Target, a DUF305 domain-containing protein: MVQGGSMSNSPGSQAMMGSMRKMQQSMMTQPMTGDTDHDFASLMREHHRGAVDMARAELQNGRDPELQKLARKIITGQEKEIGQLGRWLACHLAKPLQS

Starting design, a 71-residue minibinder: MSESERLEKKVKEYLRRKVRILREGGSPEEIEELIEEIDEFIENNPDLSVDEVMQLAEAISVLDDLLEEMQ

The site was a helical surface of the target, rich in basic residues (Arg56, Lys69, Arg72, Lys80, Arg87) that surrounded Leu59, Ile75, Thr76 and Glu79. The binder met it with its second and third helices. All structures and effects on binding described here were computed, not measured. Substitutions always refer to the binder, and the partners they touched belong to the target.

## Variant 1: D39E/N45E

Asp39, in the second helix, hydrogen-bonded to target Thr76, while loop residue Asn45 had no steady partner. Once D39E/N45E was made, the binder was predicted to grip more tightly than the starting design, and both substitutions were kept. Glu39 formed a salt bridge with Lys80, probably thanks to its extra methylene, while Glu45 remained unengaged. Neither was tested alone.

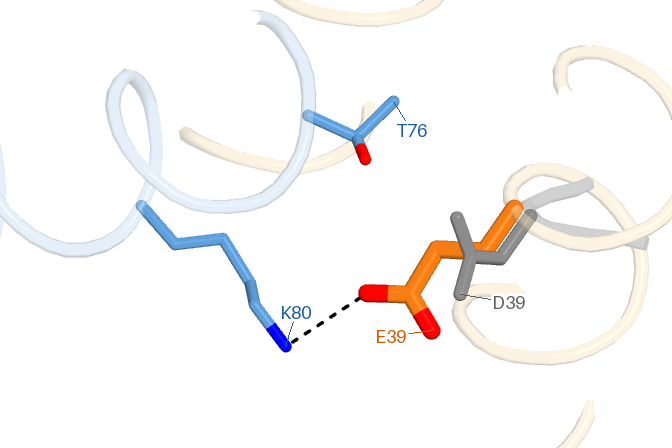
D39E beside target Thr76 and Lys80, with the old side chain gray, the new one orange and target residues blue. These views use one predicted model apiece and draw its polar contacts as dashes; the text goes by what most predictions agree on, which may be fewer bonds.

## Variant 2: P46V/A57P

Loop residue Pro46 grazed target Arg72, and Ala57, in the third helix, rested against Glu79. The P46V/A57P variant was predicted to associate far less readily than the best design so far. No reliable bound arrangement emerged. Proline lacks a backbone NH and may have disrupted the helix.

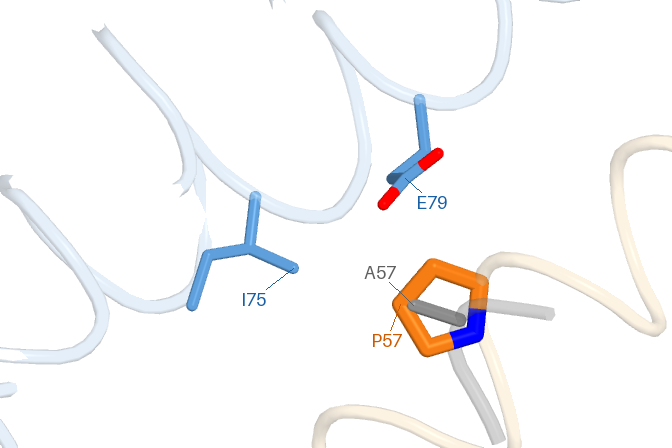
A57P beside target Ile75 and Glu79.

## Variant 3: P46A/D64S

P46A/D64S replaced the same proline along with Asp64, which lay against target Lys80 and hydrogen-bonded to Gln84. The computed outcome for binding was a decline. Ala46 still grazed Arg72, while Ser64 hardly reached Lys80 and lost Gln84. That loss, or a looser loop, may have outweighed a new salt bridge from binder Glu68 to Arg87.

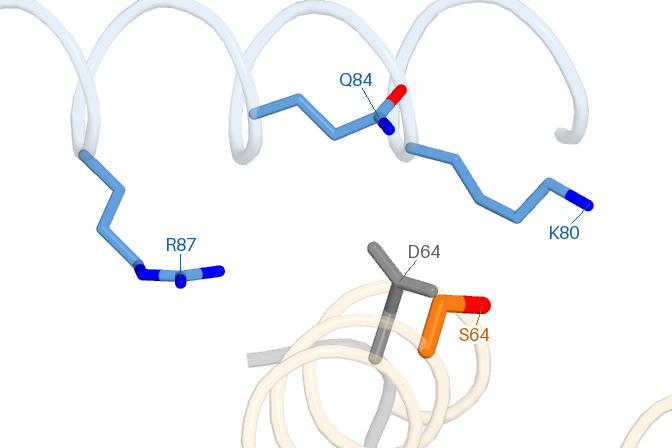
D64S with target Lys80, Gln84 and Arg87.

## Variant 4: M54S/A57E

Met54, in the third helix, nestled against target Val52, Arg56 and Ile75, and Ala57 met Glu79. With M54S/A57E, the modelled grip was far looser than that of the best design so far. The binder could not be placed with confidence. Lost nonpolar surface and repulsion from Glu79 were both plausible causes.

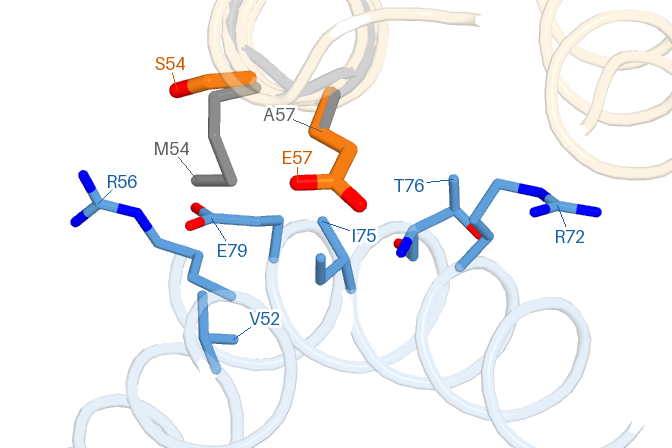
M54S/A57E laid onto the earlier design's pose, with target Val52, Arg56, Ile75 and Glu79.

## Variant 5: E39Q/M54I

E39Q/M54I neutralized the partner of target Lys80 and replaced the methionine lying on Val52, Arg56 and Ile75. This variant was expected to associate much less readily than the best design so far. Its placement was uncertain, but the missing charge or a poor fit of branched isoleucine could have contributed.

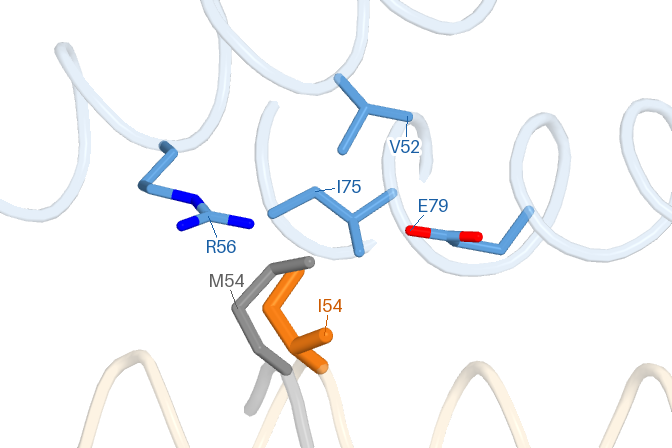
M54I among target Val52, Arg56, Ile75 and Glu79.

## Variant 6: E39Q/V50A

E39Q/V50A again neutralized the partner of target Lys80 and shortened Val50, which touched Leu59 and Gln60. Predicted binding declined. Ala50 kept both neighbours, whereas Gln39 only brushed Thr76, suggesting that the lost salt bridge mattered, although the smaller alanine may also have cost something.

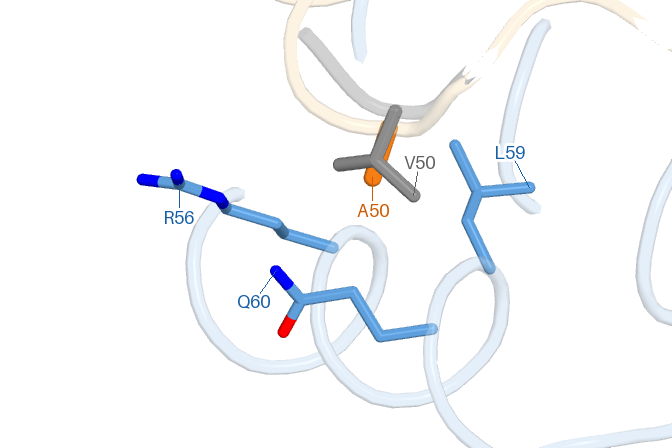
V50A near target Arg56, Leu59 and Gln60.

## Variant 7: E45D/P46K

In the loop, Glu45 had no lasting contact and Pro46 only skimmed target Arg72. Once E45D/P46K was made, the predicted hold was looser than that of the best design so far. No dependable complex emerged, and the sparse original contacts did not explain why. Proline may have helped to shape the loop.

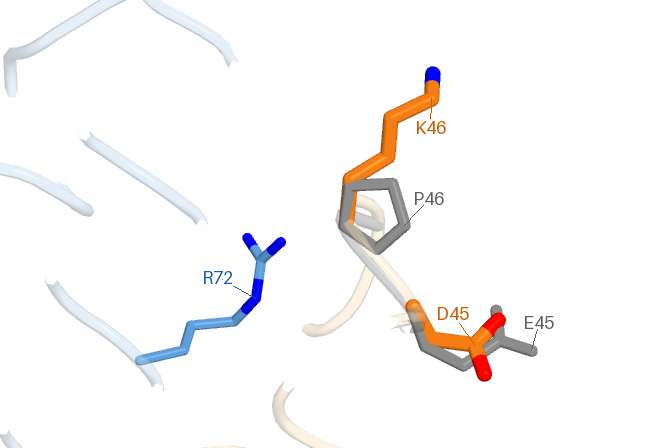
E45D/P46K near target Arg72.

## Variant 8: A57V/D65Q

Ala57 sat against target Glu79, and Asp65, further along the third helix, formed a salt bridge with Arg87. The A57V/D65Q variant was computed to associate far less readily than the best design so far. It had no trustworthy pose. Valine may have crowded a close approach between helices, while glutamine gave up a charge pair.

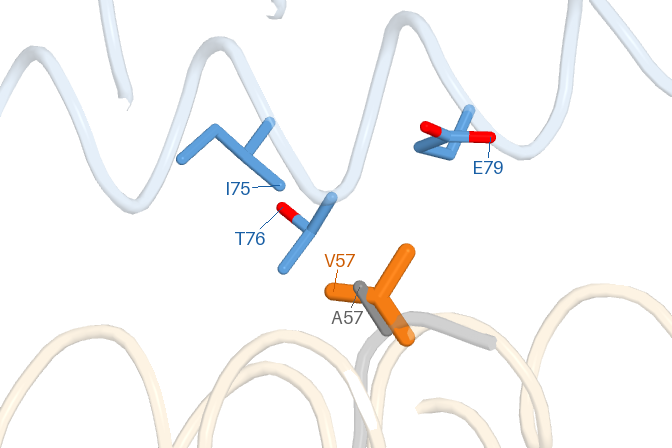
A57V facing target Ile75, Thr76 and Glu79.

## Variant 9: I42V/D65V/E68D

I42V/D65V/E68D altered Ile42, which lay on target Arg72 and Thr76 with a backbone hydrogen bond to Arg72, and two acids touching Arg87. The predicted outcome was an improvement, and all three were carried forward. Val42 preserved the old contacts, Val65 lost the salt bridge but covered Gly83 and Arg87, and Asp68 brushed Gln84 and Arg87. Binder Ala57 also gained Ile75, so the helices may have settled more snugly together.

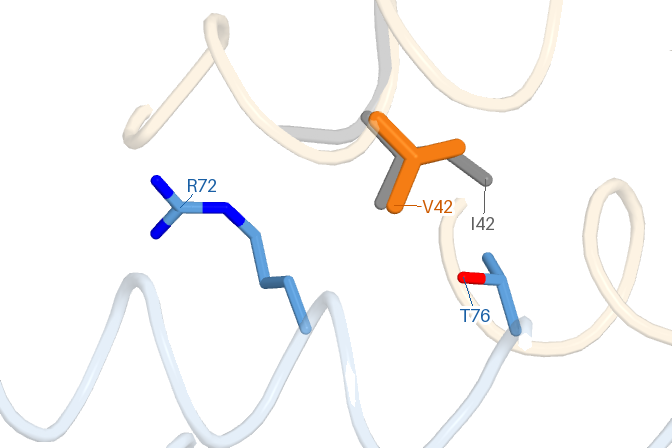
I42V against target Arg72 and Thr76.

## Variant 10: A57E/E58D

Ala57 now fitted against target Ile75, Thr76 and Glu79, while Glu58 scarcely reached Glu79. With A57E/E58D, the binder was predicted to grip far more loosely than the best design so far. No convincing complex was found. A large acid at position 57 probably suited neither the tight space nor the neighbouring charge.

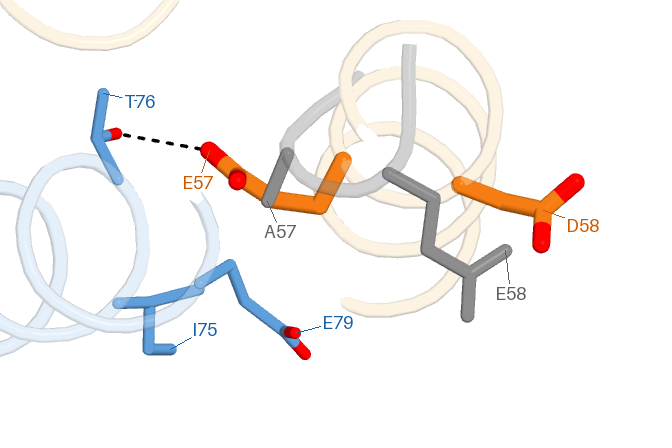
A57E/E58D opposite target Ile75, Thr76 and Glu79.

## Variant 11: E45W/M54N

Glu45 by now grazed target Arg72, and Met54 still covered Val52, Arg56 and Ile75. The E45W/M54N variant was modelled as associating much less readily than the best design so far. Trp45 added no contact. Asn54 hydrogen-bonded to Arg56 but abandoned both nonpolar partners, probably a poor exchange. Further along the binder, Val65 lost Gly83 and Glu69 lost Arg87, which paired with Asp64.

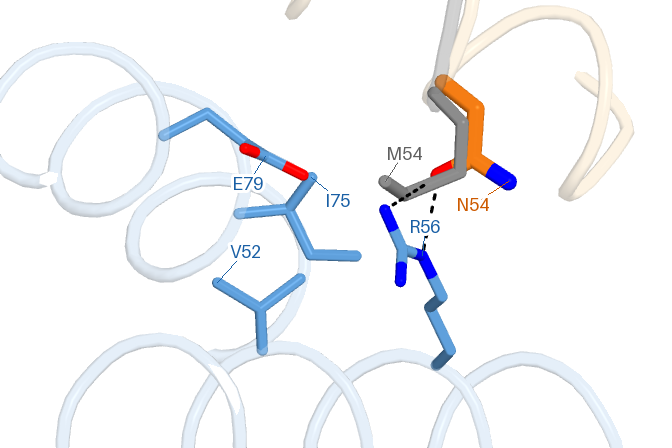
M54N with target Val52, Arg56, Ile75 and Glu79.

## Variant 12: E43D/M54Y

E43D/M54Y replaced that methionine and shortened Glu43, which touched target Lys69 and Lys73 and had a backbone hydrogen bond with Arg72. The computed result was a steep decline. Asp43 left Lys69 but formed a salt bridge with Lys73, Tyr54 kept methionine's partners and hydrogen-bonded to Arg56, and binder Val65 lost Gly83. These contacts did not explain so large a drop.

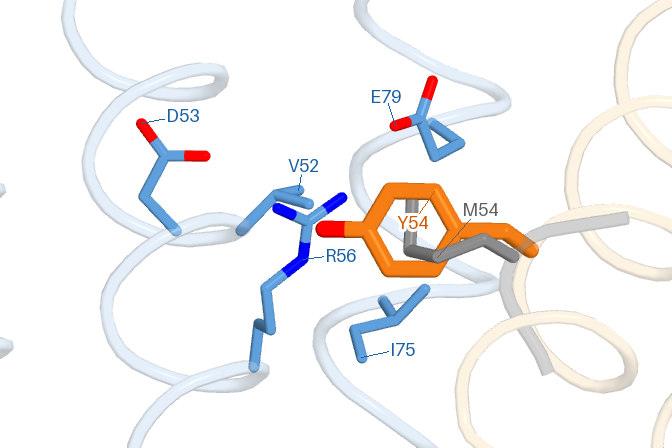
M54Y among target Val52, Asp53, Arg56, Ile75 and Glu79.

## Variant 13: E39V/E69K

Glu39 and Glu69 formed salt bridges with target Lys80 and Arg87, respectively. After E39V/E69K, the expected grip was far weaker than that of the best design so far. Both bridges vanished, and binder Glu43, Ala57 and Val65 each lost a contact, although Asp68 settled against Arg87. Removing two acids and adding a lysine probably suited this basic surface poorly.

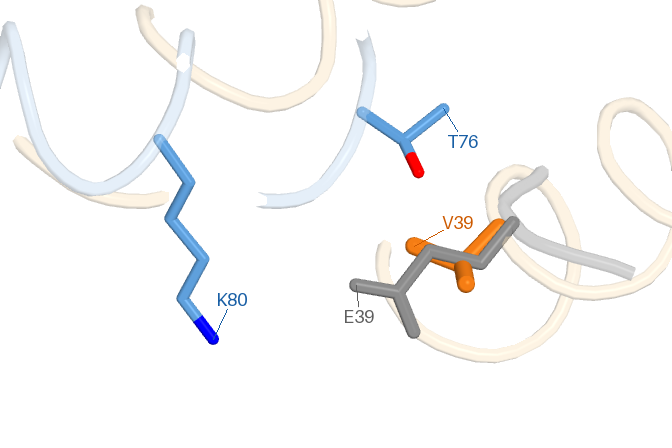
E39V beside target Thr76 and Lys80.

## Variant 14: I35Y/V42W

In the second helix, Ile35 lightly touched target Lys80, and Val42 rested on Arg72 and Thr76. The I35Y/V42W variant was predicted to associate far less readily than the best design so far. Its position on the target was unresolved, perhaps because the aromatic rings were too bulky to let the helices meet.

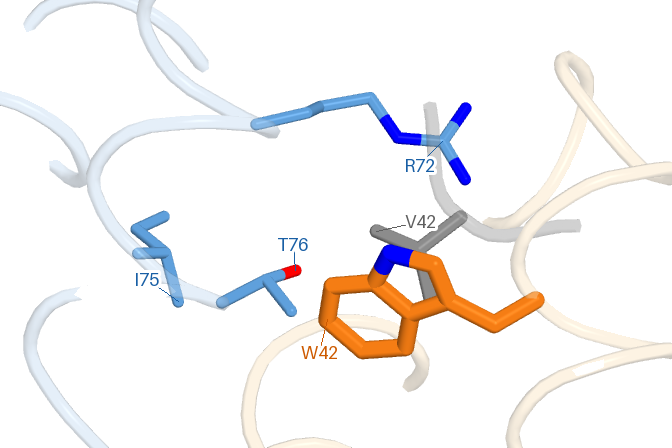
V42W facing target Arg72, Ile75 and Thr76.

## Variant 15: I60F/E69P

I60F/E69P enlarged Ile60, which lay on target Thr76 and Lys80, and removed an acid paired with Arg87. Modelled binding fell sharply. Phe60 added Glu79, while Pro69 only skimmed Arg87 and Cys91. Binder residues 35, 43 and 64 gained contacts as 42, 43 and 54 lost others. The ring may have shifted the interface, or proline may have distorted the helix end.

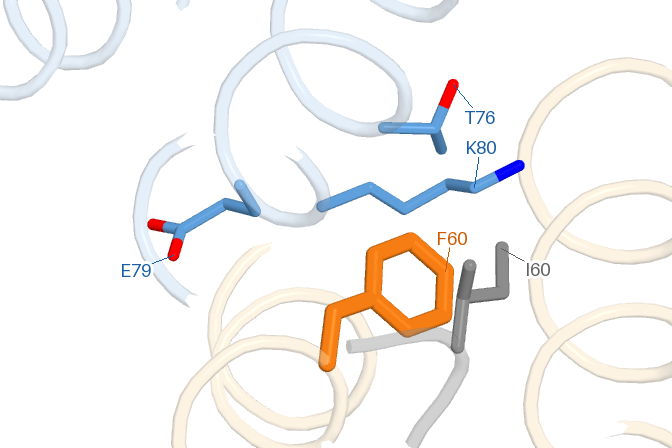
I60F against target Thr76, Glu79 and Lys80.

## Variant 16: K10E/D64S/D68E

Lys10, in the first helix, had no steady partner, Asp64 engaged target Lys80 and Gln84, and Asp68 brushed Gln84 and Arg87. Once K10E/D64S/D68E was made, the binder was predicted to grip about as tightly as the best design so far, which was retained. Ser64 kept only Lys80, while Glu68 took over the Gln84 hydrogen bond and replaced binder Glu69 in bridging Arg87. Gains and losses apparently cancelled.

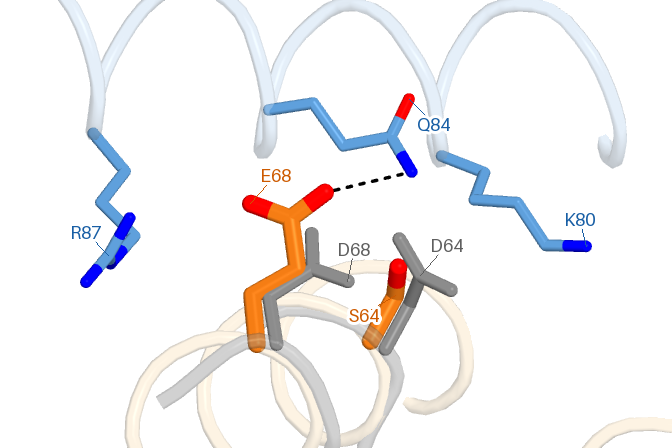
D64S/D68E with target Lys80, Gln84 and Arg87.

## Variant 17: E58K/E69A

Glu58 lay just within reach of target Glu79, and Glu69 paired with Arg87. The E58K/E69A variant was predicted to associate more readily than the best design so far, and both substitutions were kept. Lys58 formed a salt bridge with Glu79, plausibly turning repulsion into attraction. Ala69 hardly touched Arg87, but binder Asp68 now supplied that bridge.

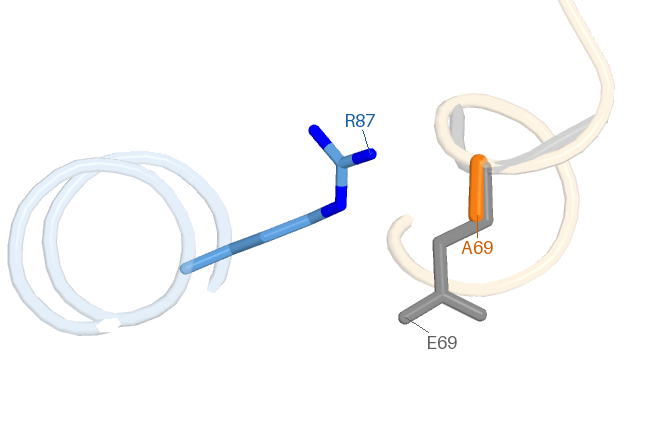
E69A beside target Arg87.

## The resulting design

The best design overall was variant 17, which carried D39E/I42V/N45E/E58K/D65V/E68D/E69A. It had a confidently modelled interface and was predicted to bind far better than the starting design.

Its sequence: MSESERLEKKVKEYLRRKVRILREGGSPEEIEELIEEIEEFVENEPDLSVDEVMQLAKAISVLDVLLDAMQ

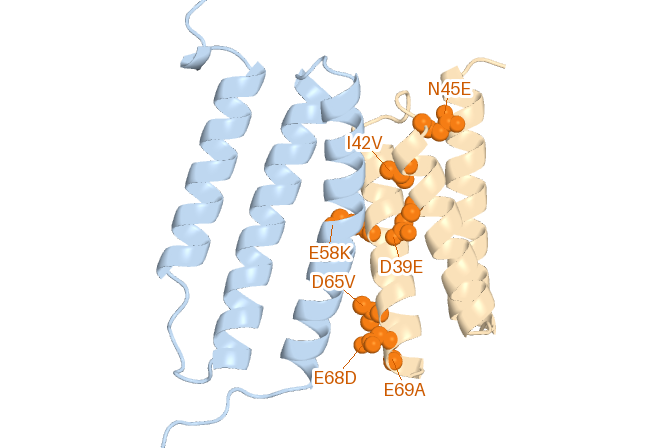
The whole final complex, with the target pale blue, the binder pale orange and side chains that differ from the start as orange spheres.

## What the target wants from a binder

The predictions favored a closely fitted nonpolar core: binder Val42, Val50, Val53, Met54, Ala57 and Ile60 against the surface around target Leu59, Ile75 and Thr76, with Val65 over Gly83. Flexible methionine at 54 and small alanine at 57 looked least replaceable. Every variant altering either fared far worse, although each carried another substitution too.

Around that core, they favored complementary charges: glutamate at 39 for target Lys80, glutamate at 43 for Lys69 and Lys73, lysine at 58 for Glu79, and an acid at 68 or 69 for Arg87. Hydrogen bonds from Ser61 to the Glu79 backbone and from Asp64 to Gln84 completed the interface.

The predictions disfavored variants with aromatic bulk at 42, 54 or 60, proline in the third helix, a replacement for Pro46, or no charge at 39. New hydrogen bonds at 54 did not rescue designs that had given up the methionine.